Client: What surface does the binder cover? The target is a DUF1540 domain-containing protein from Aeromicrobium, possibly just one domain of it.

Target sequence: MTVIDLPDVHTCSVEGCSYNSDTACHAGAITVSGSQAACGTFIDIGASGGLSKMVAKVGACHRTDCQHNDNLECGASSIAVGPGTDAADCLTYEPV

Starting binder, an 83-residue minibinder: RSRREELREFLEEFAEIAPDVADEFDIDEAAESPEAAFKLFDKAIAKAMSSRKSLYNSDGTPDEEKWEKLDDIKLRMVRRFHP

This is the structural model for those sequences.
Amino acid sequence: MTVIDLPDVHTCSVEGCSYNSDTACHAGAITVSGSQAACGTFIDIGASGGLSKMVAKVGACHRTDCQHNDNLECGASSIAVGPGTDAADCLTYEPV
Amino acid sequence: RSRREELREFLEEFAEIAPDVADEFDIDEAAESPEAAFKLFDKAIAKAMSSRKSLYNSDGTPDEEKWEKLDDIKLRMVRRFHP
Repeated sequence: MTVIDLPDVHTCSVEGCSYNSDTACHAGAITVSGSQAACGTFIDIGASGGLSKMVAKVGACHRTDCQHNDNLECGASSIAVGPGTDAADCLTYEPV
Repeated sequence: RSRREELREFLEEFAEIAPDVADEFDIDEAAESPEAAFKLFDKAIAKAMSSRKSLYNSDGTPDEEKWEKLDDIKLRMVRRFHP
């Protein structure tokens, strides 16, 4: 799978994250891990960060129990990130 | 240690994980400010993802440990300079 095939973070409703600007994630990439499929890249420093010209892709996903997981990469067309059990969770996570 | 030296140490931790990508960036220039270092780190992660080399296992799958280490390095760097 190439980087072109990796899903974008279509929206992120975690407005406290430093990479969030207008519901877009501007990190270089994100990871998804943890028991609740948390965004491992979340940072809350109260200032904007990231690469304003880019929308992050999911670089790696450790939730192999997710229906969309394809060899540690996400096979969904895009994902949404929002608050859940953690401050920032992948809302597209679908355990099988 | 000076701010520049601390920033350089974090950027060198990154360089150990993704040496092929790190050679494409000027770590000395990036260590001049936290803002430059943060930007380099995100650009380098995006480049490493597109190159599919250092952050990947020989079978082409992501190296979970390296991806987690990159997140940890960045988080520690950000917390140090943007408390």

Consultant: A patchwork of loops, running from the target's Tyr19 and Ile45 across Thr31 to His62 and Leu72. The binder meets it with helices 4 and 5 and neighboring loop residues. Every structure and binding effect here comes from computation rather than experiment.

Client: Binder Asp42, in helix 4, hydrogen-bonds to target Tyr19 and Gly28. In helix 5, Glu64 rests on target His62 and Leu72, and Asp71 hydrogen-bonds to Thr31 and Thr41. Is D42A+E64A+D71M tolerated?

Consultant: No, predicted affinity falls sharply, and no reliable binding mode emerges. The lost hydrogen bonds may explain it, but three simultaneous mutations obscure the cause.

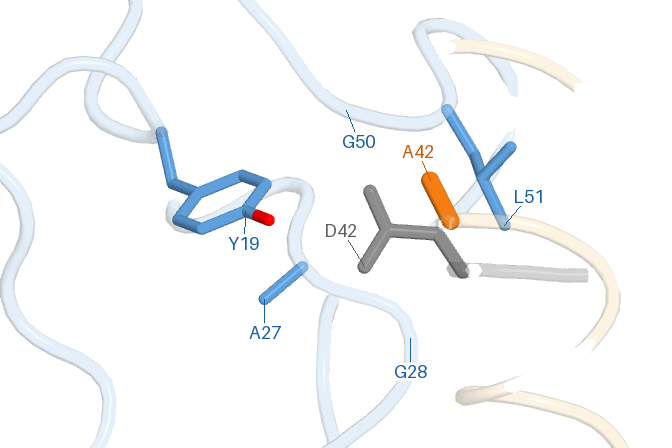
D42A overlaid on the earlier pose near target Tyr19 and Gly28, with the old side chain gray, the new orange and target residues blue. Only one of the repeated predictions is pictured each time, with dashes for its possible hydrogen bonds; only those that persist from model to model count as bonds in the text.

Client: Does E64L alone, against target His62 and Leu72, bind less well than the start?

Consultant: No, it is predicted to bind better and becomes the current lead. Leucine keeps both neighbors, and a nonpolar side chain probably suits them better than a charge.

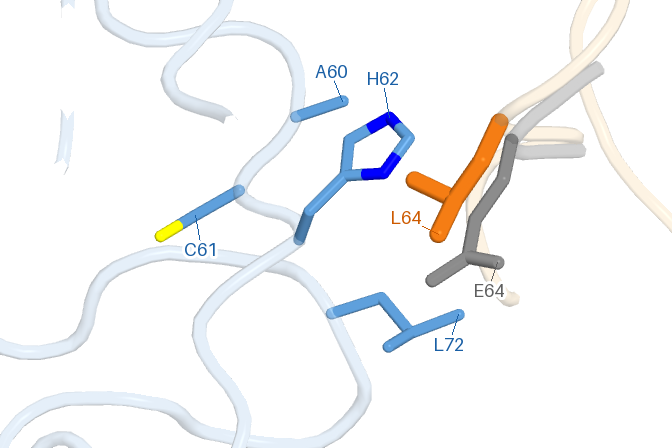
E64L beside target His62 and Leu72.

Client: The binder's loop residue Pro62 nestles against target Ala60, Leu72 and Glu73. Quick check on P62G: gain, loss or wash?

Consultant: A large predicted loss, with no dependable placement. Glycine likely sacrifices both the ring's packing and its stiffening of the loop.

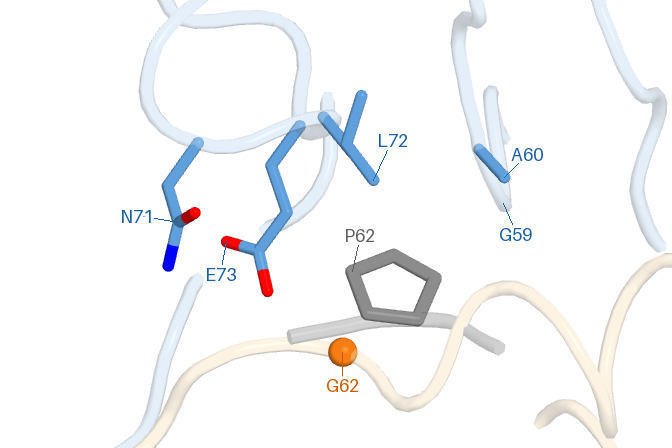
P62G near target Ala60, Leu72 and Glu73.

Client: Is D71P, replacing the partner of target Thr31 and Thr41, an improvement?

Consultant: No, a big step backward in the model. Proline makes no lasting contact, the binder shifts, and its Asp42 loses target Gly28. Proline probably distorts helix 5.

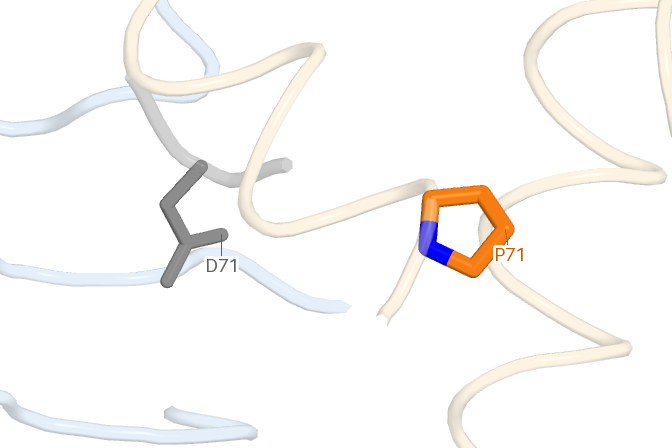
D71P, with the old binder overlaid on the new pose and no target residue near enough to draw.

Client: Binder Leu64 covers target His62 and Leu72. Does binding survive L64R intact?

Consultant: No, it is predicted to weaken. Arginine keeps only His62, and binder Glu68 loses its hydrogen bond to that residue. Positive charge seems no better suited here than negative.

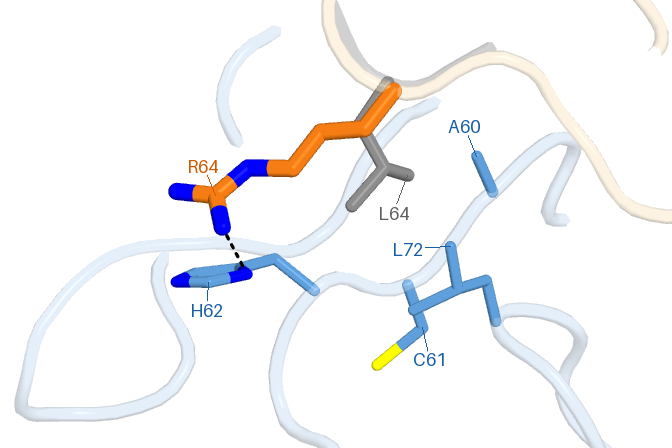
L64R beside target His62 and Leu72.

Client: Binder Phe38, in helix 4, touches target Tyr19 and Gly49. In helix 5, Glu68 bonds to target His62 and Arg79 pairs with Asp44. Is F38S+E68K+R79E tolerated?

Consultant: No, computed affinity drops steeply and the placement becomes uncertain. Either charge reversal, or the missing ring, could be responsible.

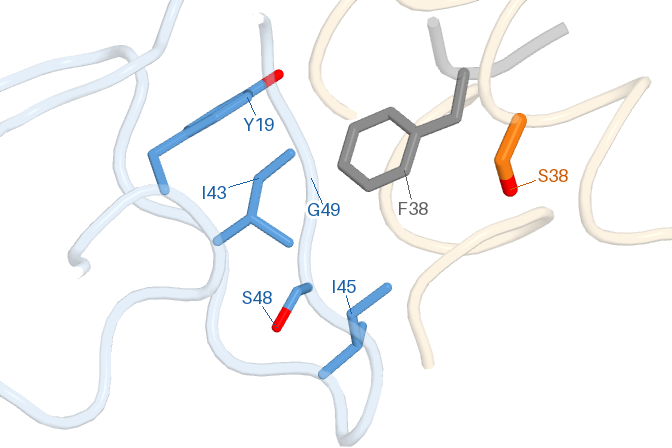
F38S overlaid on the earlier pose near target Tyr19 and Gly49.

Client: Val78, in helix 5, lies against target Ile43 and Ile45. Does V78H bind less well than the current lead?

Consultant: Yes, much less well by prediction. Histidine keeps both isoleucines and hydrogen-bonds to target Tyr19, but binder Asp42 loses its own bond there and Phe38 loses its packing. The new bond apparently displaces better contacts.

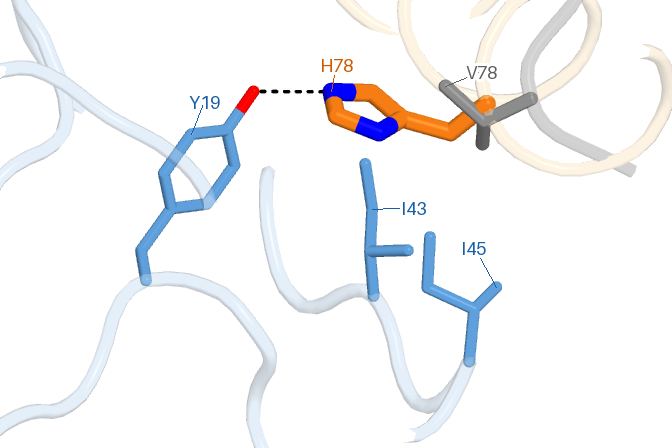
V78H among target Tyr19, Ile43 and Ile45.

Client: Binder Phe38 touches target Tyr19, loop residue Thr61 touches Asn71, and Lys74 in helix 5 bonds to Tyr19. F38V+T61H+K74Y: gain, loss or wash?

Consultant: A heavy modelled loss, without a credible complex. Two mutations border Tyr19 and may disrupt its surroundings, though none is tested alone.

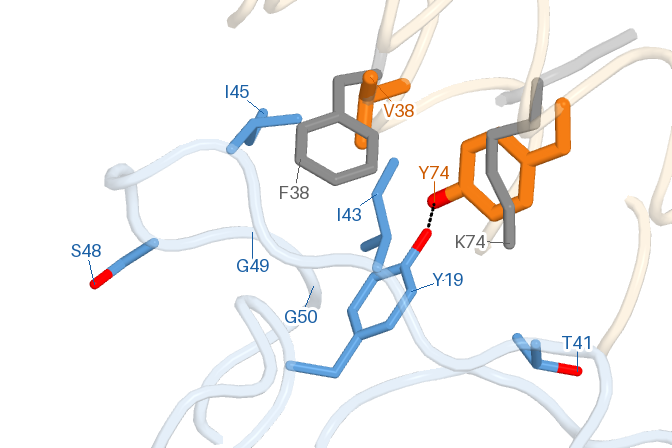
F38V and K74Y around target Tyr19.

Client: Binder Leu64 meets target His62 and Leu72, Val78 meets Ile43 and Ile45, and Leu70 in helix 5 has no consistent partner. Is L64E+L70I+V78A an improvement?

Consultant: No, a predicted step backward. Positions 64 and 78 keep their partners, but the binder shifts and its Phe38 and Ala46 lose contacts. Undoing E64L plausibly contributes.

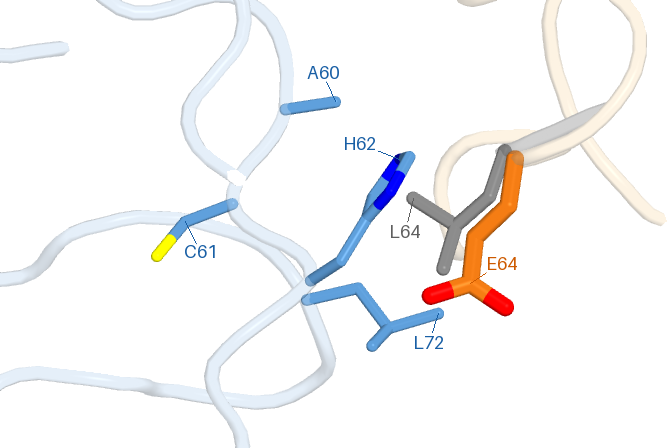
L64E beside target His62 and Leu72.

Client: Binder Phe38 sits on target Tyr19 and Gly49, Leu64 on His62 and Leu72, and Asp71 bonds to Thr31 and Thr41. Does binding survive F38M+L64F+D71R?

Consultant: Yes, it is predicted to improve, making this the current lead. Met38 keeps the same partners, Phe64 spreads over target Thr31, Ser33, Ala60, Cys61 and His62, and Arg71 bonds to Gly40's backbone. Binder Glu68 switches from target His62 to Thr31, while Leu75 gains Thr41 and Arg79 gains Ile43. Broader packing may help, but no single mutation can be credited.

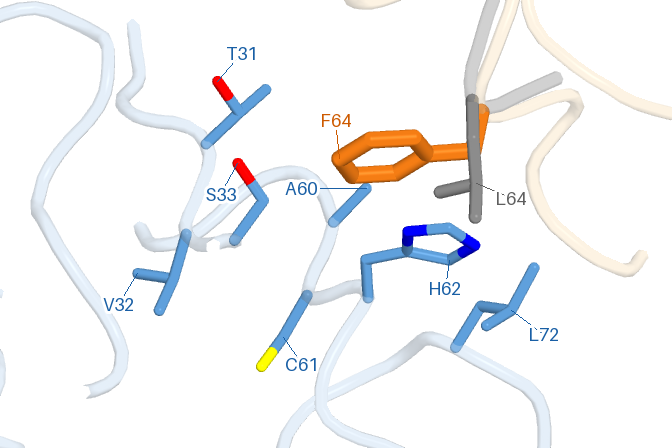
L64F against target Thr31, Ser33, Ala60, Cys61 and His62.

Client: The binder's loop residue Tyr56 grazes target Leu6, Gly59 and Glu73. Trp67, in helix 5, covers Ala29, Thr31, Gly59 and Ala60, and Arg71 bonds to Gly40. Is Y56F+W67F+R71A tolerated?

Consultant: No, predicted affinity plunges, leaving no trustworthy arrangement. A smaller ring may underfill that site, and alanine cannot reproduce arginine's bond.

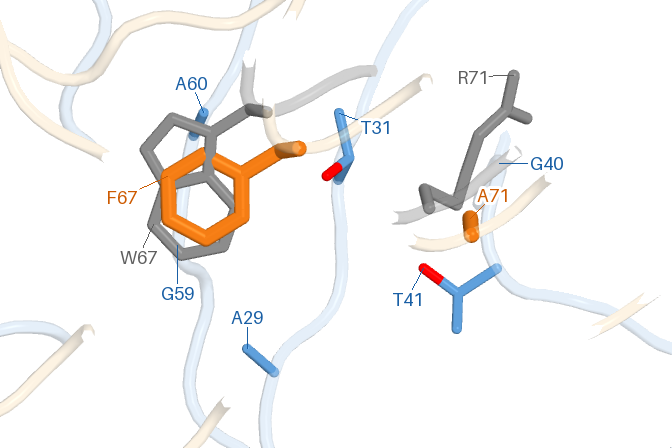
W67F and R71A near target Ala29, Thr31, Gly40 and Ala60.

Client: Back to binder Val78, on target Ile43 and Ile45. Does V78Y bind less well?

Consultant: Yes, less well in the model. Like histidine, tyrosine bonds to target Tyr19 while binder residue 38 loses Tyr19 and Gly49. Rings here seem to crowd that neighbor out.

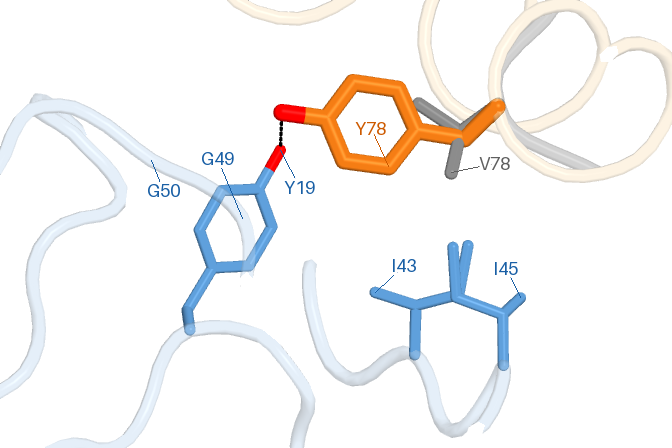
V78Y among target Tyr19, Ile43 and Ile45.

Client: Lys43, in helix 4, leans on target Leu51. Binder Pro62 meets Ala60, Leu72 and Glu73, and Val78 the two isoleucines. K43L+P62T+V78R: gain, loss or wash?

Consultant: A large computed loss, with the docking unresolved. That fits the earlier sensitivity of positions 62 and 78, without separating their effects.

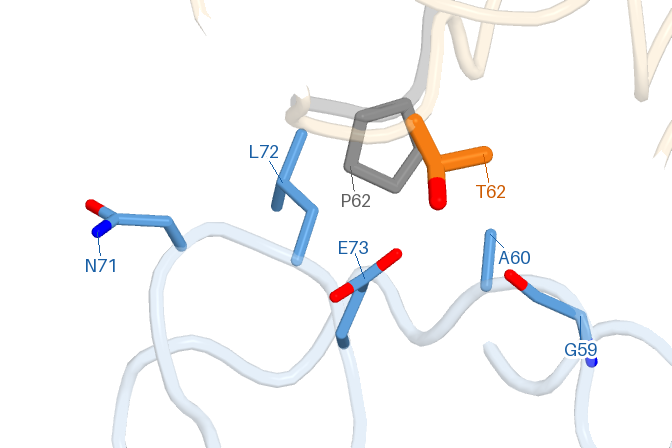
P62T overlaid on the earlier pose near target Ala60, Leu72 and Glu73.

Client: Lys39, in helix 4, brushes target Gly50 and Leu51. Binder Trp67 covers the Ala29 and Ala60 patch, and terminal-loop His82 bonds to Ile45's backbone. Is K39L+W67T+H82Y an improvement?

Consultant: No, it is predicted to be far worse, with no convincing fit. Losing tryptophan's broad face is my main suspect, though unproven.

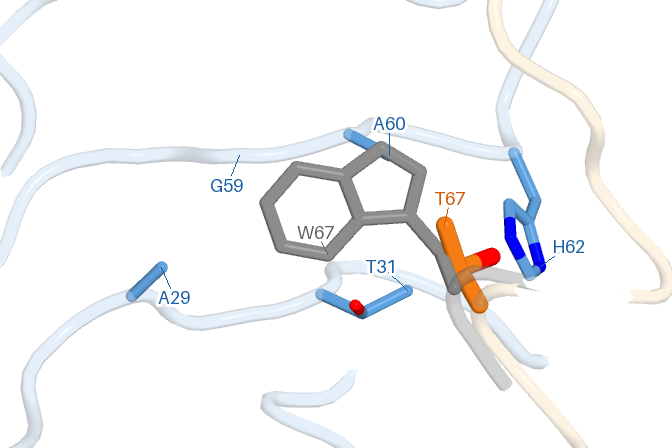
W67T near target Ala29, Thr31, Gly59 and Ala60.

Client: In helix 4, Ile45 skims target Ala29 and Ala46 sits against Gly28. Binder Tyr56 lightly meets Leu6, Gly59 and Glu73. Does binding survive I45Y+A46N+Y56A?

Consultant: No, it weakens greatly in the prediction, and no clear pose remains. Larger side chains might hold the helix off the target, but the contacts cannot settle this.

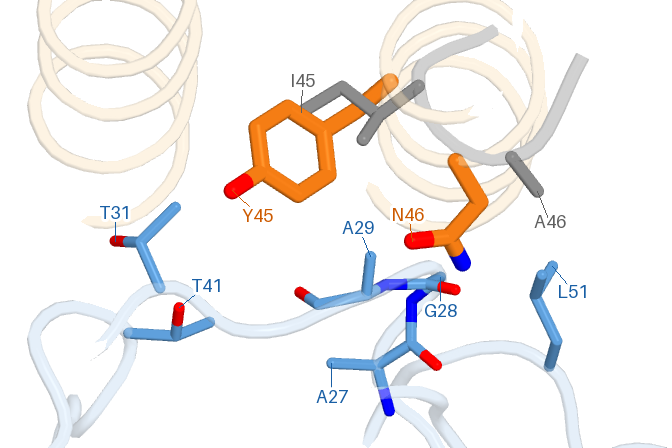
A46N and I45Y overlaid on the earlier pose near target Gly28 and Ala29.

Client: Binder Phe64 spans target Thr31, Ser33 and Ala60 through His62. Is F64E tolerated?

Consultant: No, much of the predicted affinity is lost. The binder docks differently, with glutamate bonding to target Ser52. The ring's packing likely helps anchor the current lead.

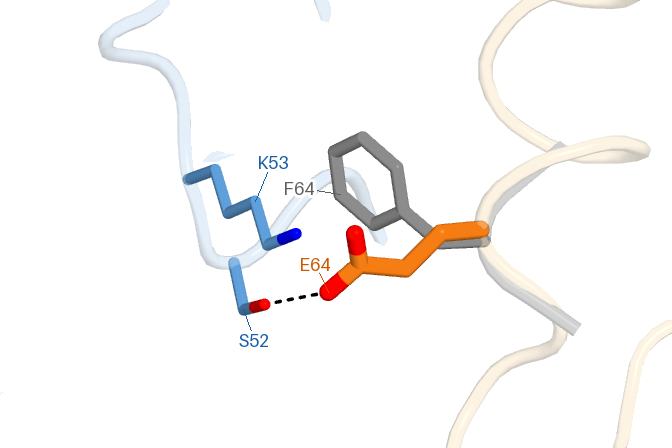
F64E near target Ser52 and Lys53, with the old binder overlaid on the new pose.

Client: Binder Asp42 bonds to target Tyr19 and Gly28's backbone and touches Ala27 and Leu51. Does D42I bind less well?

Consultant: Yes, far less well by prediction, with no secure placement. Isoleucine's side chain cannot hydrogen-bond, which suggests those polar links matter.

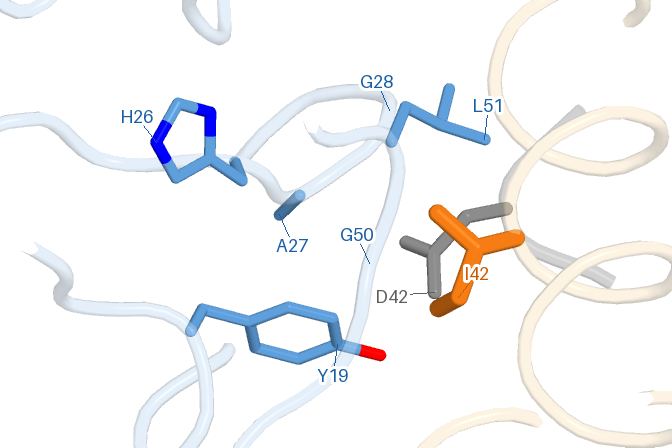
D42I overlaid on the earlier pose near target Tyr19, Gly28 and Leu51.

Client: The binder's loop residue Arg52 forms a salt bridge with target Glu73, Phe64 covers the His62 patch, and Leu75 in helix 5 touches Thr41 and Ile43. R52V+F64L+L75I: gain, loss or wash?

Consultant: A severe predicted loss, with no well-defined complex. Leucine served at 64 earlier, but in a different background. The broken salt bridge or a β-branched residue in the helix may also contribute.

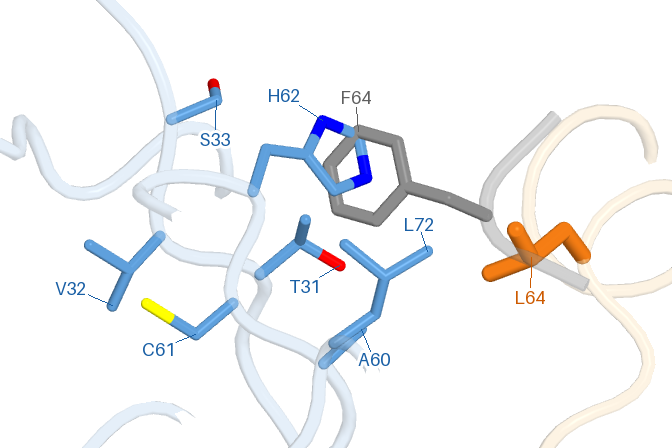
F64L near target Thr31, Ala60 and His62.

Client: Binder Lys39 brushes target Gly50 and Leu51, Thr61 touches Asn71, and Arg79 touches Ile43. Is K39L+T61S+R79K an improvement?

Consultant: No, a large modelled step backward. Leu39 and Ser61 keep their partners, but Lys79 loses Ile43. Binder Ala46 also leaves target Gly28, and Glu68 loses its Thr31 bond. These modest changes hardly explain so large a drop.

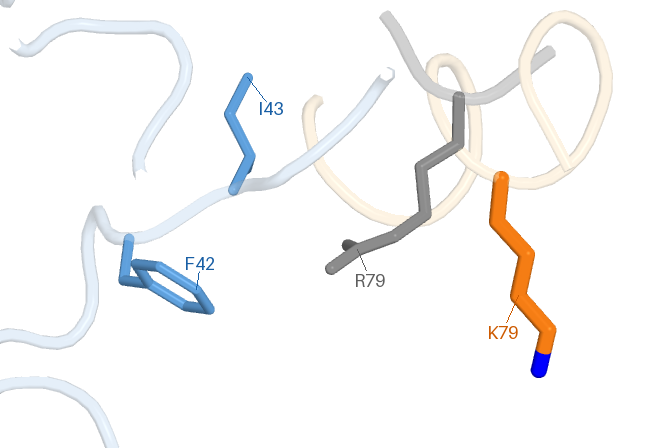
R79K near target Phe42 and Ile43.

Client: Which design comes out best?

Consultant: The one carrying F38M+E64F+D71R relative to the start. It is predicted to bind far better, with a confidently modelled interface.

Final sequence: RSRREELREFLEEFAEIAPDVADEFDIDEAAESPEAAMKLFDKAIAKAMSSRKSLYNSDGTPDFEKWEKLRDIKLRMVRRFHP

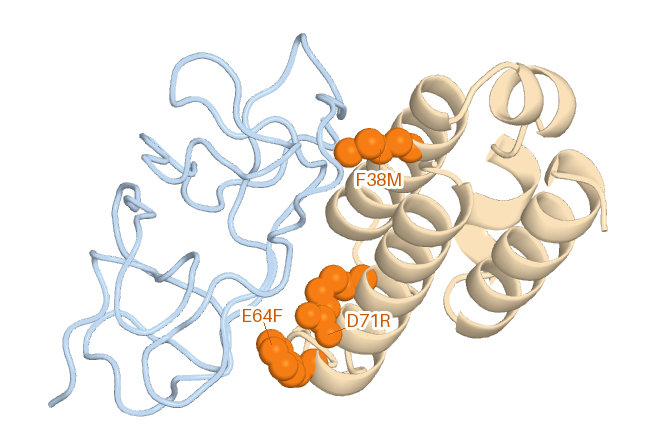
The final complex, with the target pale blue, the binder pale orange and side chains differing from the start as orange spheres.

Client: What does this target want from a binder?

Consultant: The predictions favor a nonpolar residue at binder position 64 by target His62, phenylalanine in the best design. They also favor Pro62 against target Leu72, Asp42 bonding to Tyr19 and Gly28, and compact Val78 on Ile43 and Ile45.

With evidence only from combined mutations, they support broad Trp67 over target Ala29 and Ala60, small Ala46 against Gly28, hydrophobic Met38 beside Tyr19, Arg71 reaching Gly40, and Arg52 pairing with Glu73.

They disfavor charge at binder position 64, glycine at 62, proline within helix 5, a nonpolar replacement at 42, and rings at 78 that gain a bond to target Tyr19 at the expense of existing contacts.